# Reading a nanobody interface on a bacterial nucleotidyltransferase domain

The surface covered by the binder combined arginine-rich helices, strands bearing aspartates and isoleucines, and a loop flanked by tyrosines. It belonged to a bacterial nucleotidyltransferase domain-containing protein, and the binder was a nanobody of 121 residues.

Target sequence: MTSEIKSIIEHICISEGMECSKVILFGSRARGDFDPLSDYDILIVVDGDITRHCKRTLSRKVREALAKKLIGADIIVKSTEEIKYYADKVGNVVRYALHEGIAI

Starting binder: EVQLVESGGGVVQPGGSLRLSCAASGFDLEDFQISWVRQAPGKGPEWVSSIIDDSVYKLYADSVKGRFTISRDNSKNTLYLQMNSLRPEDTALYYCARDAPEPRGPDEDVSSQGTLVTVSS

Predicted complex (target, then binder):
Amino acid sequence: MTSEIKSIIEHICISEGMECSKVILFGSRARGDFDPLSDYDILIVVDGDITRHCKRTLSRKVREALAKKLIGADIIVKSTEEIKYYADKVGNVVRYALHEGIAI
Amino acid sequence: EVQLVESGGGVVQPGGSLRLSCAASGFDLEDFQISWVRQAPGKGPEWVSSIIDDSVYKLYADSVKGRFTISRDNSKNTLYLQMNSLRPEDTALYYCARDAPEPRGPDEDVSSQGTLVTVSS
């Protein structure tokens, strides 16, 4: 399941002209305390500058592609620079995702 | 002009409830991680809860889990914090905050002024 998710994300990143450097699963599915209907909480890390418009376009396309495969997903997109900047910020999703997340 | 304006504070008895609102102008809430932060008298800021970008993912401090609910209404560009089962230790100035748009950009974090919540009998 997670390898299929990663493959879909990488394909869409390429088609949008973005370099996906990492895909991190976090939340209940990373912790192992999920139920079968739980969404996949996914952080996509992209190299280079990315605008908020491009982030929203990427998250929407990924969410739609996974939905066609009957995979419920909650998608968050961050640049590598944002990962570095927010890695230790209490309350920021980046810190949370890095703490409990699993690269897939 | 980028602004966050909060409202909804007041005095409430222990066990009571309040709902805080935070209206954003000059930007869309769903483009950013937006947080509620509180500061009790004589103490530093304490992160309370966050809602993340255009997702429905939500984070809570352990001290408020199960009692507080963050939500967002995109049509009104407004963030909410529903606070239930309030305790005296929840007494604080509550404000909402947005992270800077980009880590090294010219723009800075934005926060509201704060609304006082007092929980006492």

All structures and binding effects here were computed and would need confirmation by experiment. Each step edited the template, meaning the best design up to that point. Numbering ran sequentially along each chain, with no antibody scheme, and CDR1 to CDR3 denote the binder's variable loops.

## 1. p.Asp31Glu and p.Ser55Leu

Incorporating p.Asp31Glu in CDR1 and p.Ser55Leu in CDR2 was predicted to reduce affinity. Binder Asp31 had lain against target Arg52 and formed a salt bridge with target Arg56, while binder Ser55 grazed the target's Asp74 to Ile76 strand. Both replacements added bulk, but the variant could not be placed reliably, so the cause remained unclear. The starting design stayed as the template.

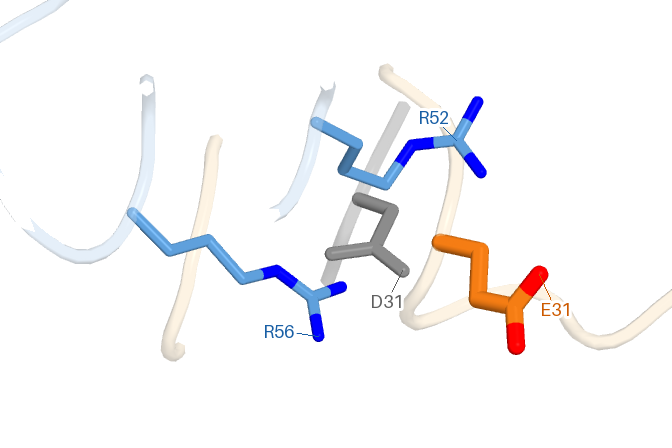
The p.Asp31Glu edit, with the old side chain gray, the new one orange, and target Arg52 and Arg56 blue. The close-ups each come from a single predicted structure, whose polar contacts are dashed; only those that persist from model to model count as bonds in the text.

## 2. p.Tyr57Thr and p.Glu102Ser

The variant with p.Tyr57Thr in CDR2 and p.Glu102Ser in CDR3 looked like a better binder in the prediction and became the template. Binder Tyr57 had rested on target Phe26, Asp41, Val93 and Tyr96. In a shifted pose, the smaller threonine hydrogen-bonded to target Arg63 and leaned on target Asp74. Binder Gln33 also traded a hydrogen bond to the target's Gly91 backbone for one to its Lys78. Binder position 102 had no stable contact in either form, which pointed to position 57 without isolating it.

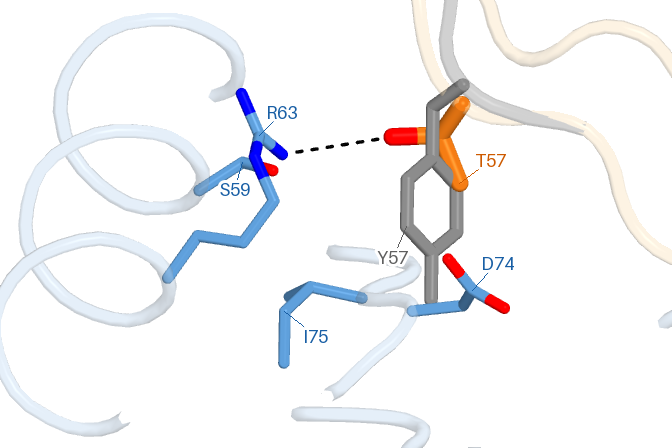
The p.Tyr57Thr edit near target Ser59, Arg63, Asp74 and Ile75, with the old binder laid onto the new pose.

## 3. p.Ser50Tyr, p.Asp99His and p.Arg104Tyr

The binder carrying p.Ser50Tyr, p.Asp99His and p.Arg104Tyr fell far below the template in predicted binding and was dropped. At the start of CDR2, Tyr50 reached target Ile76 and Val93. In CDR3, His99 kept the hydrogen bond to target Asn92 but left target Tyr86, and Tyr104 gave up arginine's salt bridges to target Asp49 and Glu81. The added packing may have been a poor trade for the lost charges.

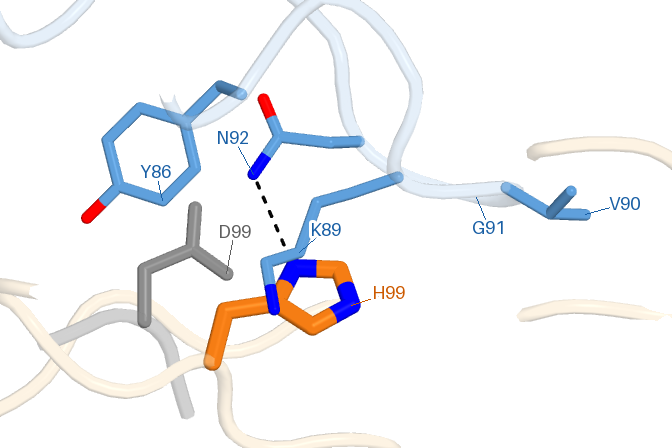
The p.Asp99His edit beside target Tyr86, Lys89, Gly91 and Asn92.

## 4. p.Asp54Phe, p.Asp99Arg and p.Pro103Met

Together, p.Asp54Phe, p.Asp99Arg and p.Pro103Met sharply decreased computed affinity, so the template stood. In CDR2, Asp54 had hydrogen-bonded to target Ser59 and paired with target Arg63. Phenylalanine could do neither, and lay against target Arg52, Lys55 and Arg56. Binder Arg99 lost the bond to target Asn92, and the pose moved. New contacts from binder Met103 to target Glu81 and Tyr85 apparently did not compensate.

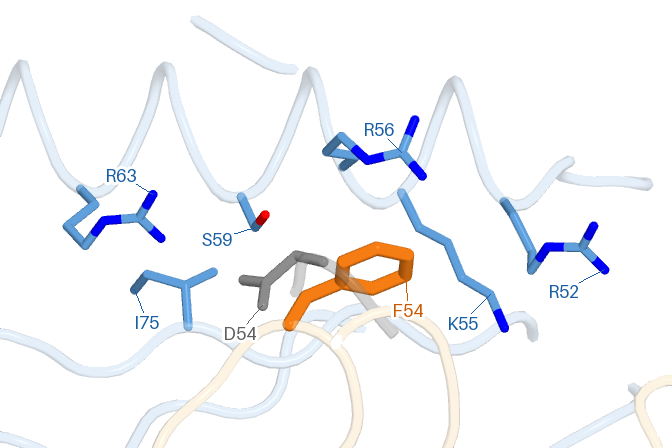
The p.Asp54Phe edit among target Arg52, Lys55, Arg56, Ser59 and Arg63.

## 5. p.Asp53Ala and p.Asp99Glu

Incorporating p.Asp53Ala and p.Asp99Glu left predicted affinity about the same, and neither was kept. Binder Ala53 only brushed target Arg52 and Arg56, which the aspartate had engaged. Binder Glu99 preserved the contacts with target Tyr86 and Asn92 and added a salt bridge to target Lys78, but its longer reach brought it near the like charge of target Glu82. Gains and losses plausibly cancelled.

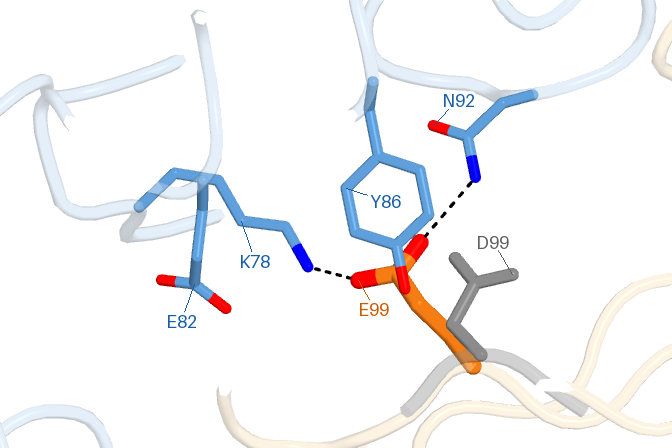
The p.Asp99Glu edit with target Lys78, Glu82, Tyr86 and Asn92.

## 6. p.Phe32Asp and p.Pro101Gln

The edits p.Phe32Asp in CDR1 and p.Pro101Gln in CDR3 rendered the modelled binder no more or less sticky, and the template stayed. Neither original residue had a lasting contact, whereas both replacements reached target Arg52, aspartate by a salt bridge and glutamine by a hydrogen bond. Polar groups must shed water to pair up, which may have offset the benefit.

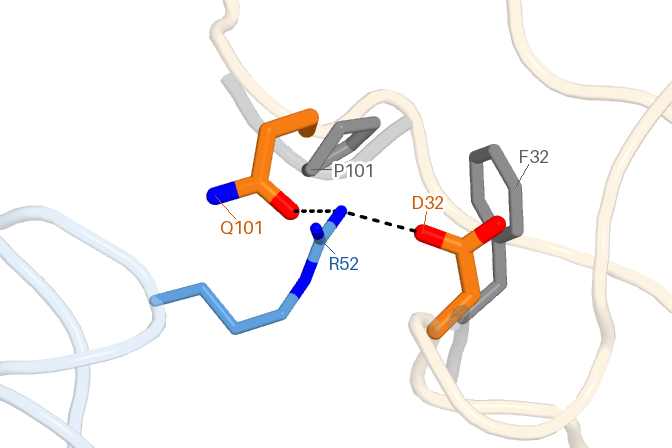
The p.Pro101Gln and p.Phe32Asp edits around target Arg52.

## 7. p.Asp99His and p.Pro103Asn

The variant with p.Asp99His and p.Pro103Asn looked like a far worse binder in the prediction and was set aside. Binder Asp99 had engaged target Tyr86 and Asn92, and binder Pro103 had rested against target Glu82 and Tyr85. Removing an acid and a rigid proline might have unsettled CDR3, though no trustworthy pose emerged to show it.

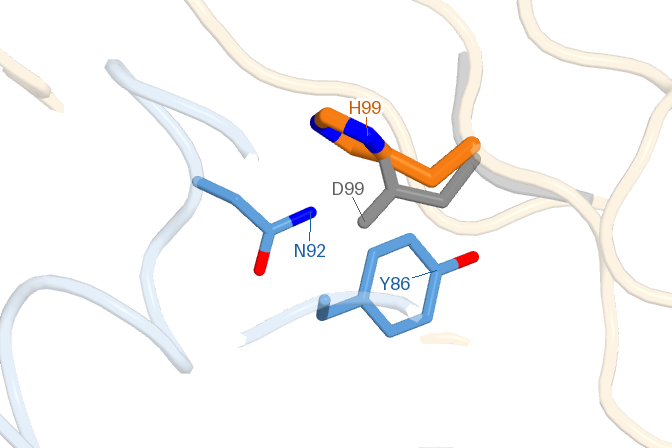
The p.Asp99His edit with target Tyr86 and Asn92.

## 8. p.Ser50Met and p.Asp99Trp

Carrying p.Ser50Met and p.Asp99Trp, the binder underperformed the template in computed binding and was discarded. Binder Met50 settled against target Asn92 and Val93. Binder Trp99 spread over target Tyr86, Lys89, Gly91 and Asn92 but lacked aspartate's hydrogen bond to the last of these. More nonpolar contact seemed an inadequate substitute for an acid at this site.

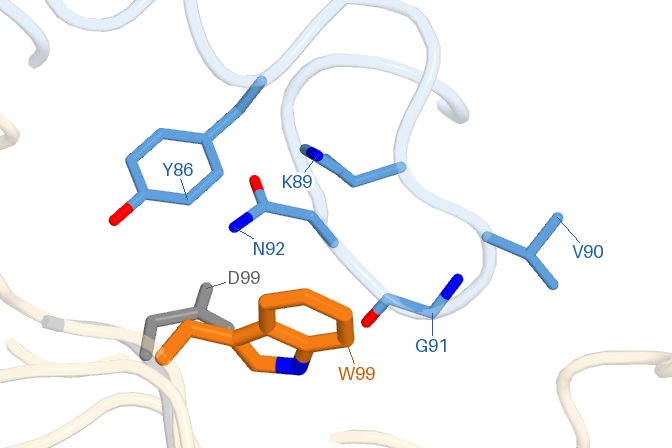
The p.Asp99Trp edit beside target Tyr86 and Lys89 through Asn92.

## 9. p.Ile52Phe, p.Leu59Tyr and p.Asp109Val

Within the binder, p.Ile52Phe, p.Leu59Tyr and p.Asp109Val greatly decreased predicted affinity and were not retained. Binder Ile52 and Leu59, on either side of the CDR2 turn, had both touched target Ile76. Binder Asp109, late in CDR3, had hydrogen-bonded to target Tyr86. The aromatic rings may have crowded the strand, and valine's side chain could not make that bond, but the complex was too uncertain to confirm either explanation.

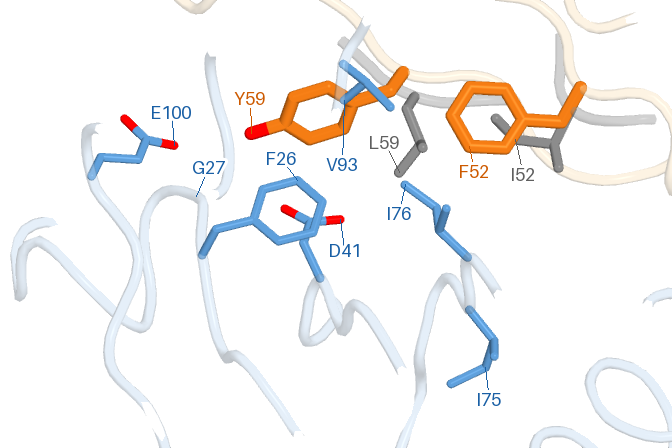
The p.Leu59Tyr and p.Ile52Phe edits near target Phe26, Asp41, Ile76 and Val93.

## 10. p.Phe32Tyr and p.Asp109Arg

Incorporating p.Phe32Tyr and p.Asp109Arg reduced expected affinity, leaving the template unchanged. Binder position 32 made no persistent contact with either ring. Binder Arg109 bonded to the backbone of target Val90 in place of aspartate's bond to target Tyr86. That exchange, with its charge reversal, was the likelier cause.

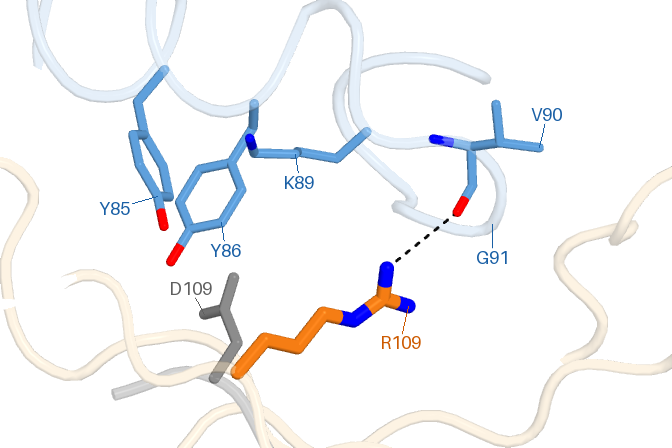
The p.Asp109Arg edit near target Tyr85, Tyr86, Lys89 and Val90.

## 11. p.Phe32Gln, p.Leu59Arg and p.Asp109Val

The edits p.Phe32Gln, p.Leu59Arg and p.Asp109Val rendered the modelled binder far less sticky and were dropped. No dependable pose was found. Binder Leu59 had sat against target Asp74 and Ile76, where a long, charged arginine may have fitted poorly, and valine again removed the group that bonded to target Tyr86. These effects could not be separated from that of binder Gln32.

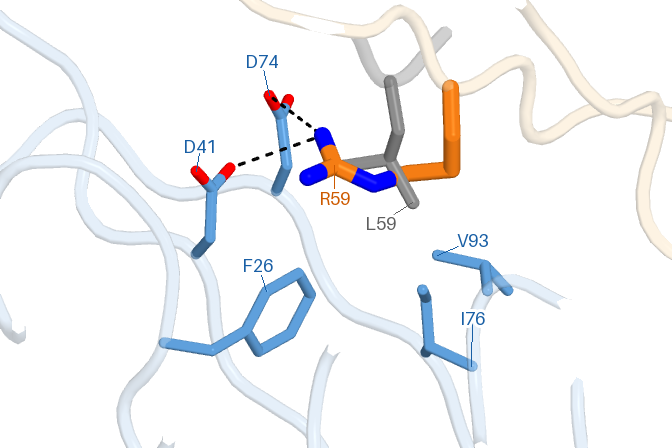
The p.Leu59Arg edit among target Phe26, Asp41, Asp74, Ile76 and Val93.

## 12. p.Gln33Ser and p.Ser50Tyr

The variant with p.Gln33Ser and p.Ser50Tyr looked neither better nor worse in predicted binding, so the template remained. Shortening binder Gln33 removed its hydrogen bond to target Lys78, but binder Tyr50 supplied another while resting on target Ile76 and Val93. One residue appeared to take over its neighbour's role. Tyrosine at position 50 was therefore tolerable in at least one setting, despite step 3.

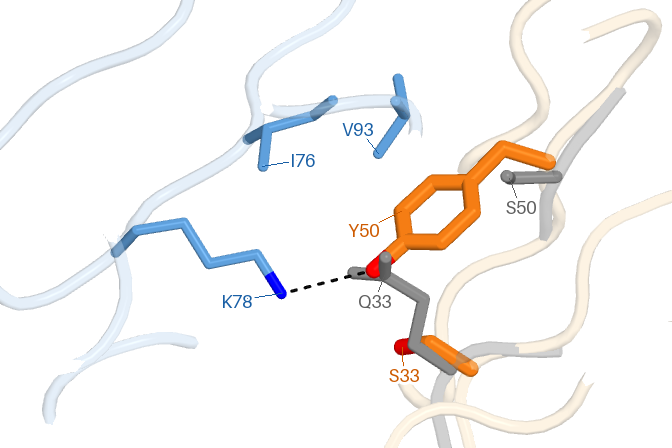
The p.Ser50Tyr and p.Gln33Ser edits with target Ile76, Lys78 and Val93.

## 13. p.Asp28Thr, p.Phe32Tyr and p.Ile52Val

The binder carrying p.Asp28Thr, p.Phe32Tyr and p.Ile52Val outperformed the template in computed binding and replaced it. Neither CDR1 position held a steady contact before or after, and binder Val52 only skimmed target Ile75 and Ile76, where isoleucine had pressed on the latter. Elsewhere, binder Val37 met target Gly91 and binder Leu59 met target Phe26. A smaller residue may have let the surfaces settle together, but the edited residues' own contacts did not explain the gain.

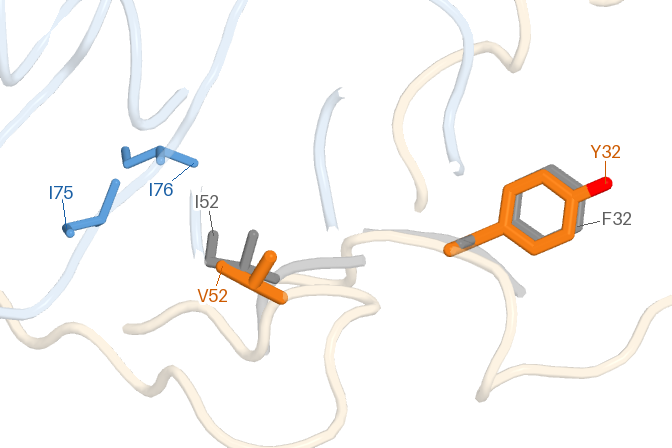
The p.Ile52Val and p.Phe32Tyr edits with target Ile75 and Ile76.

## 14. p.Asp31Tyr and p.Asp54Ser

Together, p.Asp31Tyr and p.Asp54Ser steeply decreased predicted affinity and were rejected. Binder Asp31 had formed a salt bridge and a backbone hydrogen bond with target Arg52, and binder Asp54 a salt bridge with target Arg63. Their neutral replacements hardly reached the target. As in step 4, the result suggested that this basic helix favored acidic partners, although neither edit was tested alone.

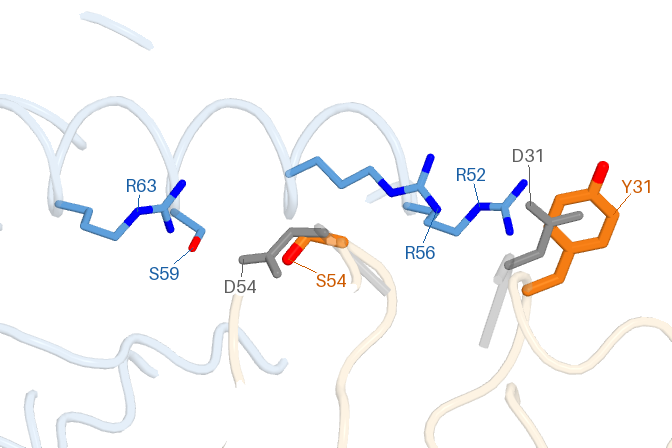
The p.Asp54Ser and p.Asp31Tyr edits along target Arg52, Arg56, Ser59 and Arg63.

## 15. p.Ile34Met and p.Thr57Ser

Incorporating p.Ile34Met and p.Thr57Ser boosted predicted affinity, and both entered the template. Binder Thr57 had by then only leaned on target Asp74. Serine kept that contact and hydrogen-bonded to target Arg63 and the backbone of target Ile75, while the backbone of binder Lys58 gained a bond to target Asp74. Losing threonine's methyl group probably let CDR2 approach the strand more closely. Binder position 34 had no regular contact, but an indirect contribution remained possible.

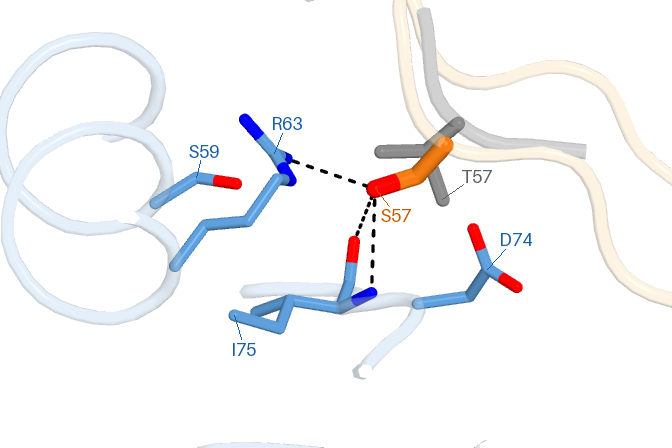
The p.Thr57Ser edit beside target Ser59, Arg63, Asp74 and Ile75.

## 16. p.Lys58Tyr and p.Asp99Ser

The edits p.Lys58Tyr and p.Asp99Ser rendered the modelled binder much less sticky and were not carried forward. Binder Tyr58 lost the backbone bond to target Asp74, a reminder that main-chain contacts can change when side chains do. Binder Ser99 still touched target Tyr86 but no longer bonded to target Asn92. The design probably suffered from loosening at both sites.

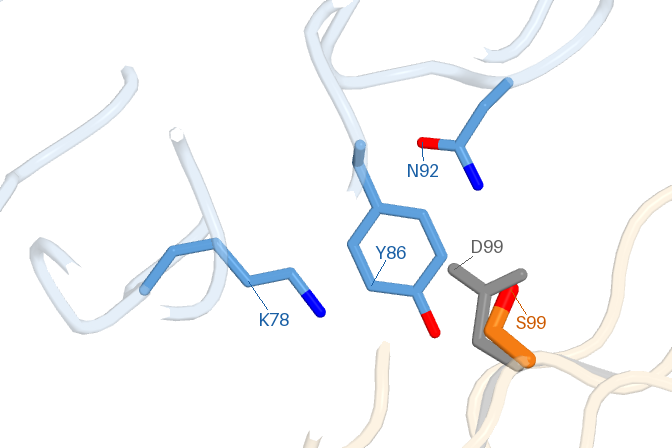
The p.Asp99Ser edit with target Lys78, Tyr86 and Asn92.

## 17. p.Ser57Gly, p.Leu59Ile and p.Pro103Asn

The variant with p.Ser57Gly, p.Leu59Ile and p.Pro103Asn looked like a far poorer binder in the prediction, and the template held. Glycine, lacking a hydroxyl, lost serine's contacts with target Arg63, Asp74 and Ile75. Binder Ile59 retained leucine's partners except target Asp41, and binder Asn103 lost proline's seat on target Glu82 and Tyr85. Any of these losses could have contributed.

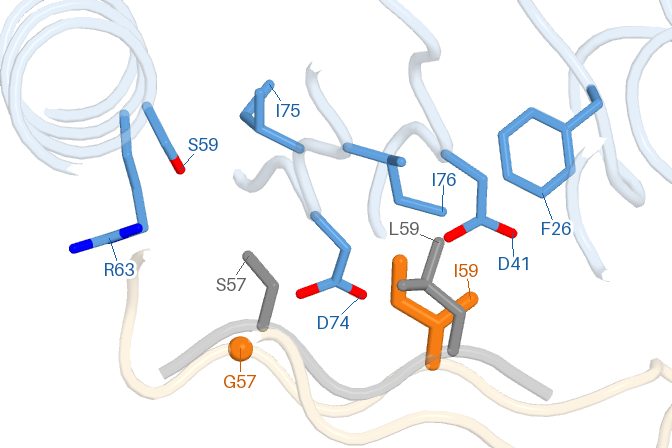
The p.Leu59Ile and p.Ser57Gly edits near target Phe26, Asp41, Arg63 and Asp74 through Ile76.

## 18. p.Asp53Glu and p.Ser57Thr

Carrying p.Asp53Glu and p.Ser57Thr, the binder underperformed the template in predicted binding and was not adopted. Binder Glu53 kept the backbone bond to target Arg56 and also touched target Arg52. Binder Thr57 still bonded to target Arg63, but the bond to the target's Ile75 backbone disappeared, as did that between binder Lys58 and target Asp74. This partly reversed step 15, supporting the inference that the methyl group hindered a close fit.

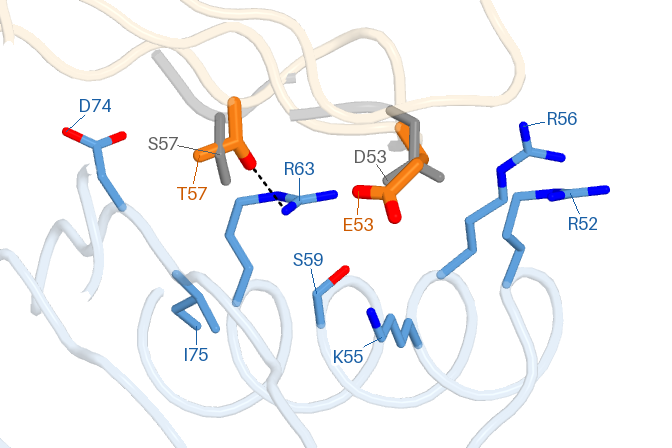
The p.Ser57Thr and p.Asp53Glu edits near target Arg52, Arg56, Arg63, Asp74 and Ile75.

## The resulting design and what the target favored

The best design came from step 15. It carried p.Asp28Thr, p.Phe32Tyr, p.Ile34Met, p.Ile52Val, p.Tyr57Ser and p.Glu102Ser, and was predicted to bind far better than the start, with moderate confidence in the modelled interface.

Final binder: EVQLVESGGGVVQPGGSLRLSCAASGFTLEDYQMSWVRQAPGKGPEWVSSIVDDSVSKLYADSVKGRFTISRDNSKNTLYLQMNSLRPEDTALYYCARDAPSPRGPDEDVSSQGTLVTVSS

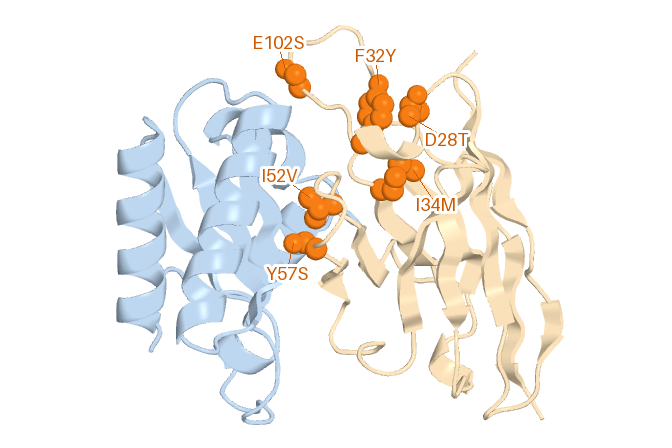
The whole final complex, with the target pale blue, the binder pale orange, and side chains that differ from the start as orange spheres.

Along the target's Asp74 to Ile76 strand, the predictions favored a close approach by CDR2. Binder position 57 did best with a small hydroxyl side chain, serine, supported by the backbone of Lys58, a leucine at 59 and a modest aliphatic residue at 52. Facing the target's basic helix, they favored designs that kept binder Asp31 and Asp54.

In CDR3, they favored an acid at 99 beside target Tyr86 and Asn92, proline at 103 against target Tyr85, arginine at 104 opposite target Glu81, and aspartate at 109 bonded to target Tyr86. Binder Trp47 covered target Gly91 to Val93, and binder Asp62 and Lys65 paired with target Arg31 and Asp41, although these framework positions were never varied.

The predictions argued against replacing those acids with neutral or basic residues, enlarging binder positions 52 and 59, or trading hydrogen bonds for bulk. Because every step combined edits, these preferences were inferences, best supported at binder positions 57 and 99, where several variants agreed.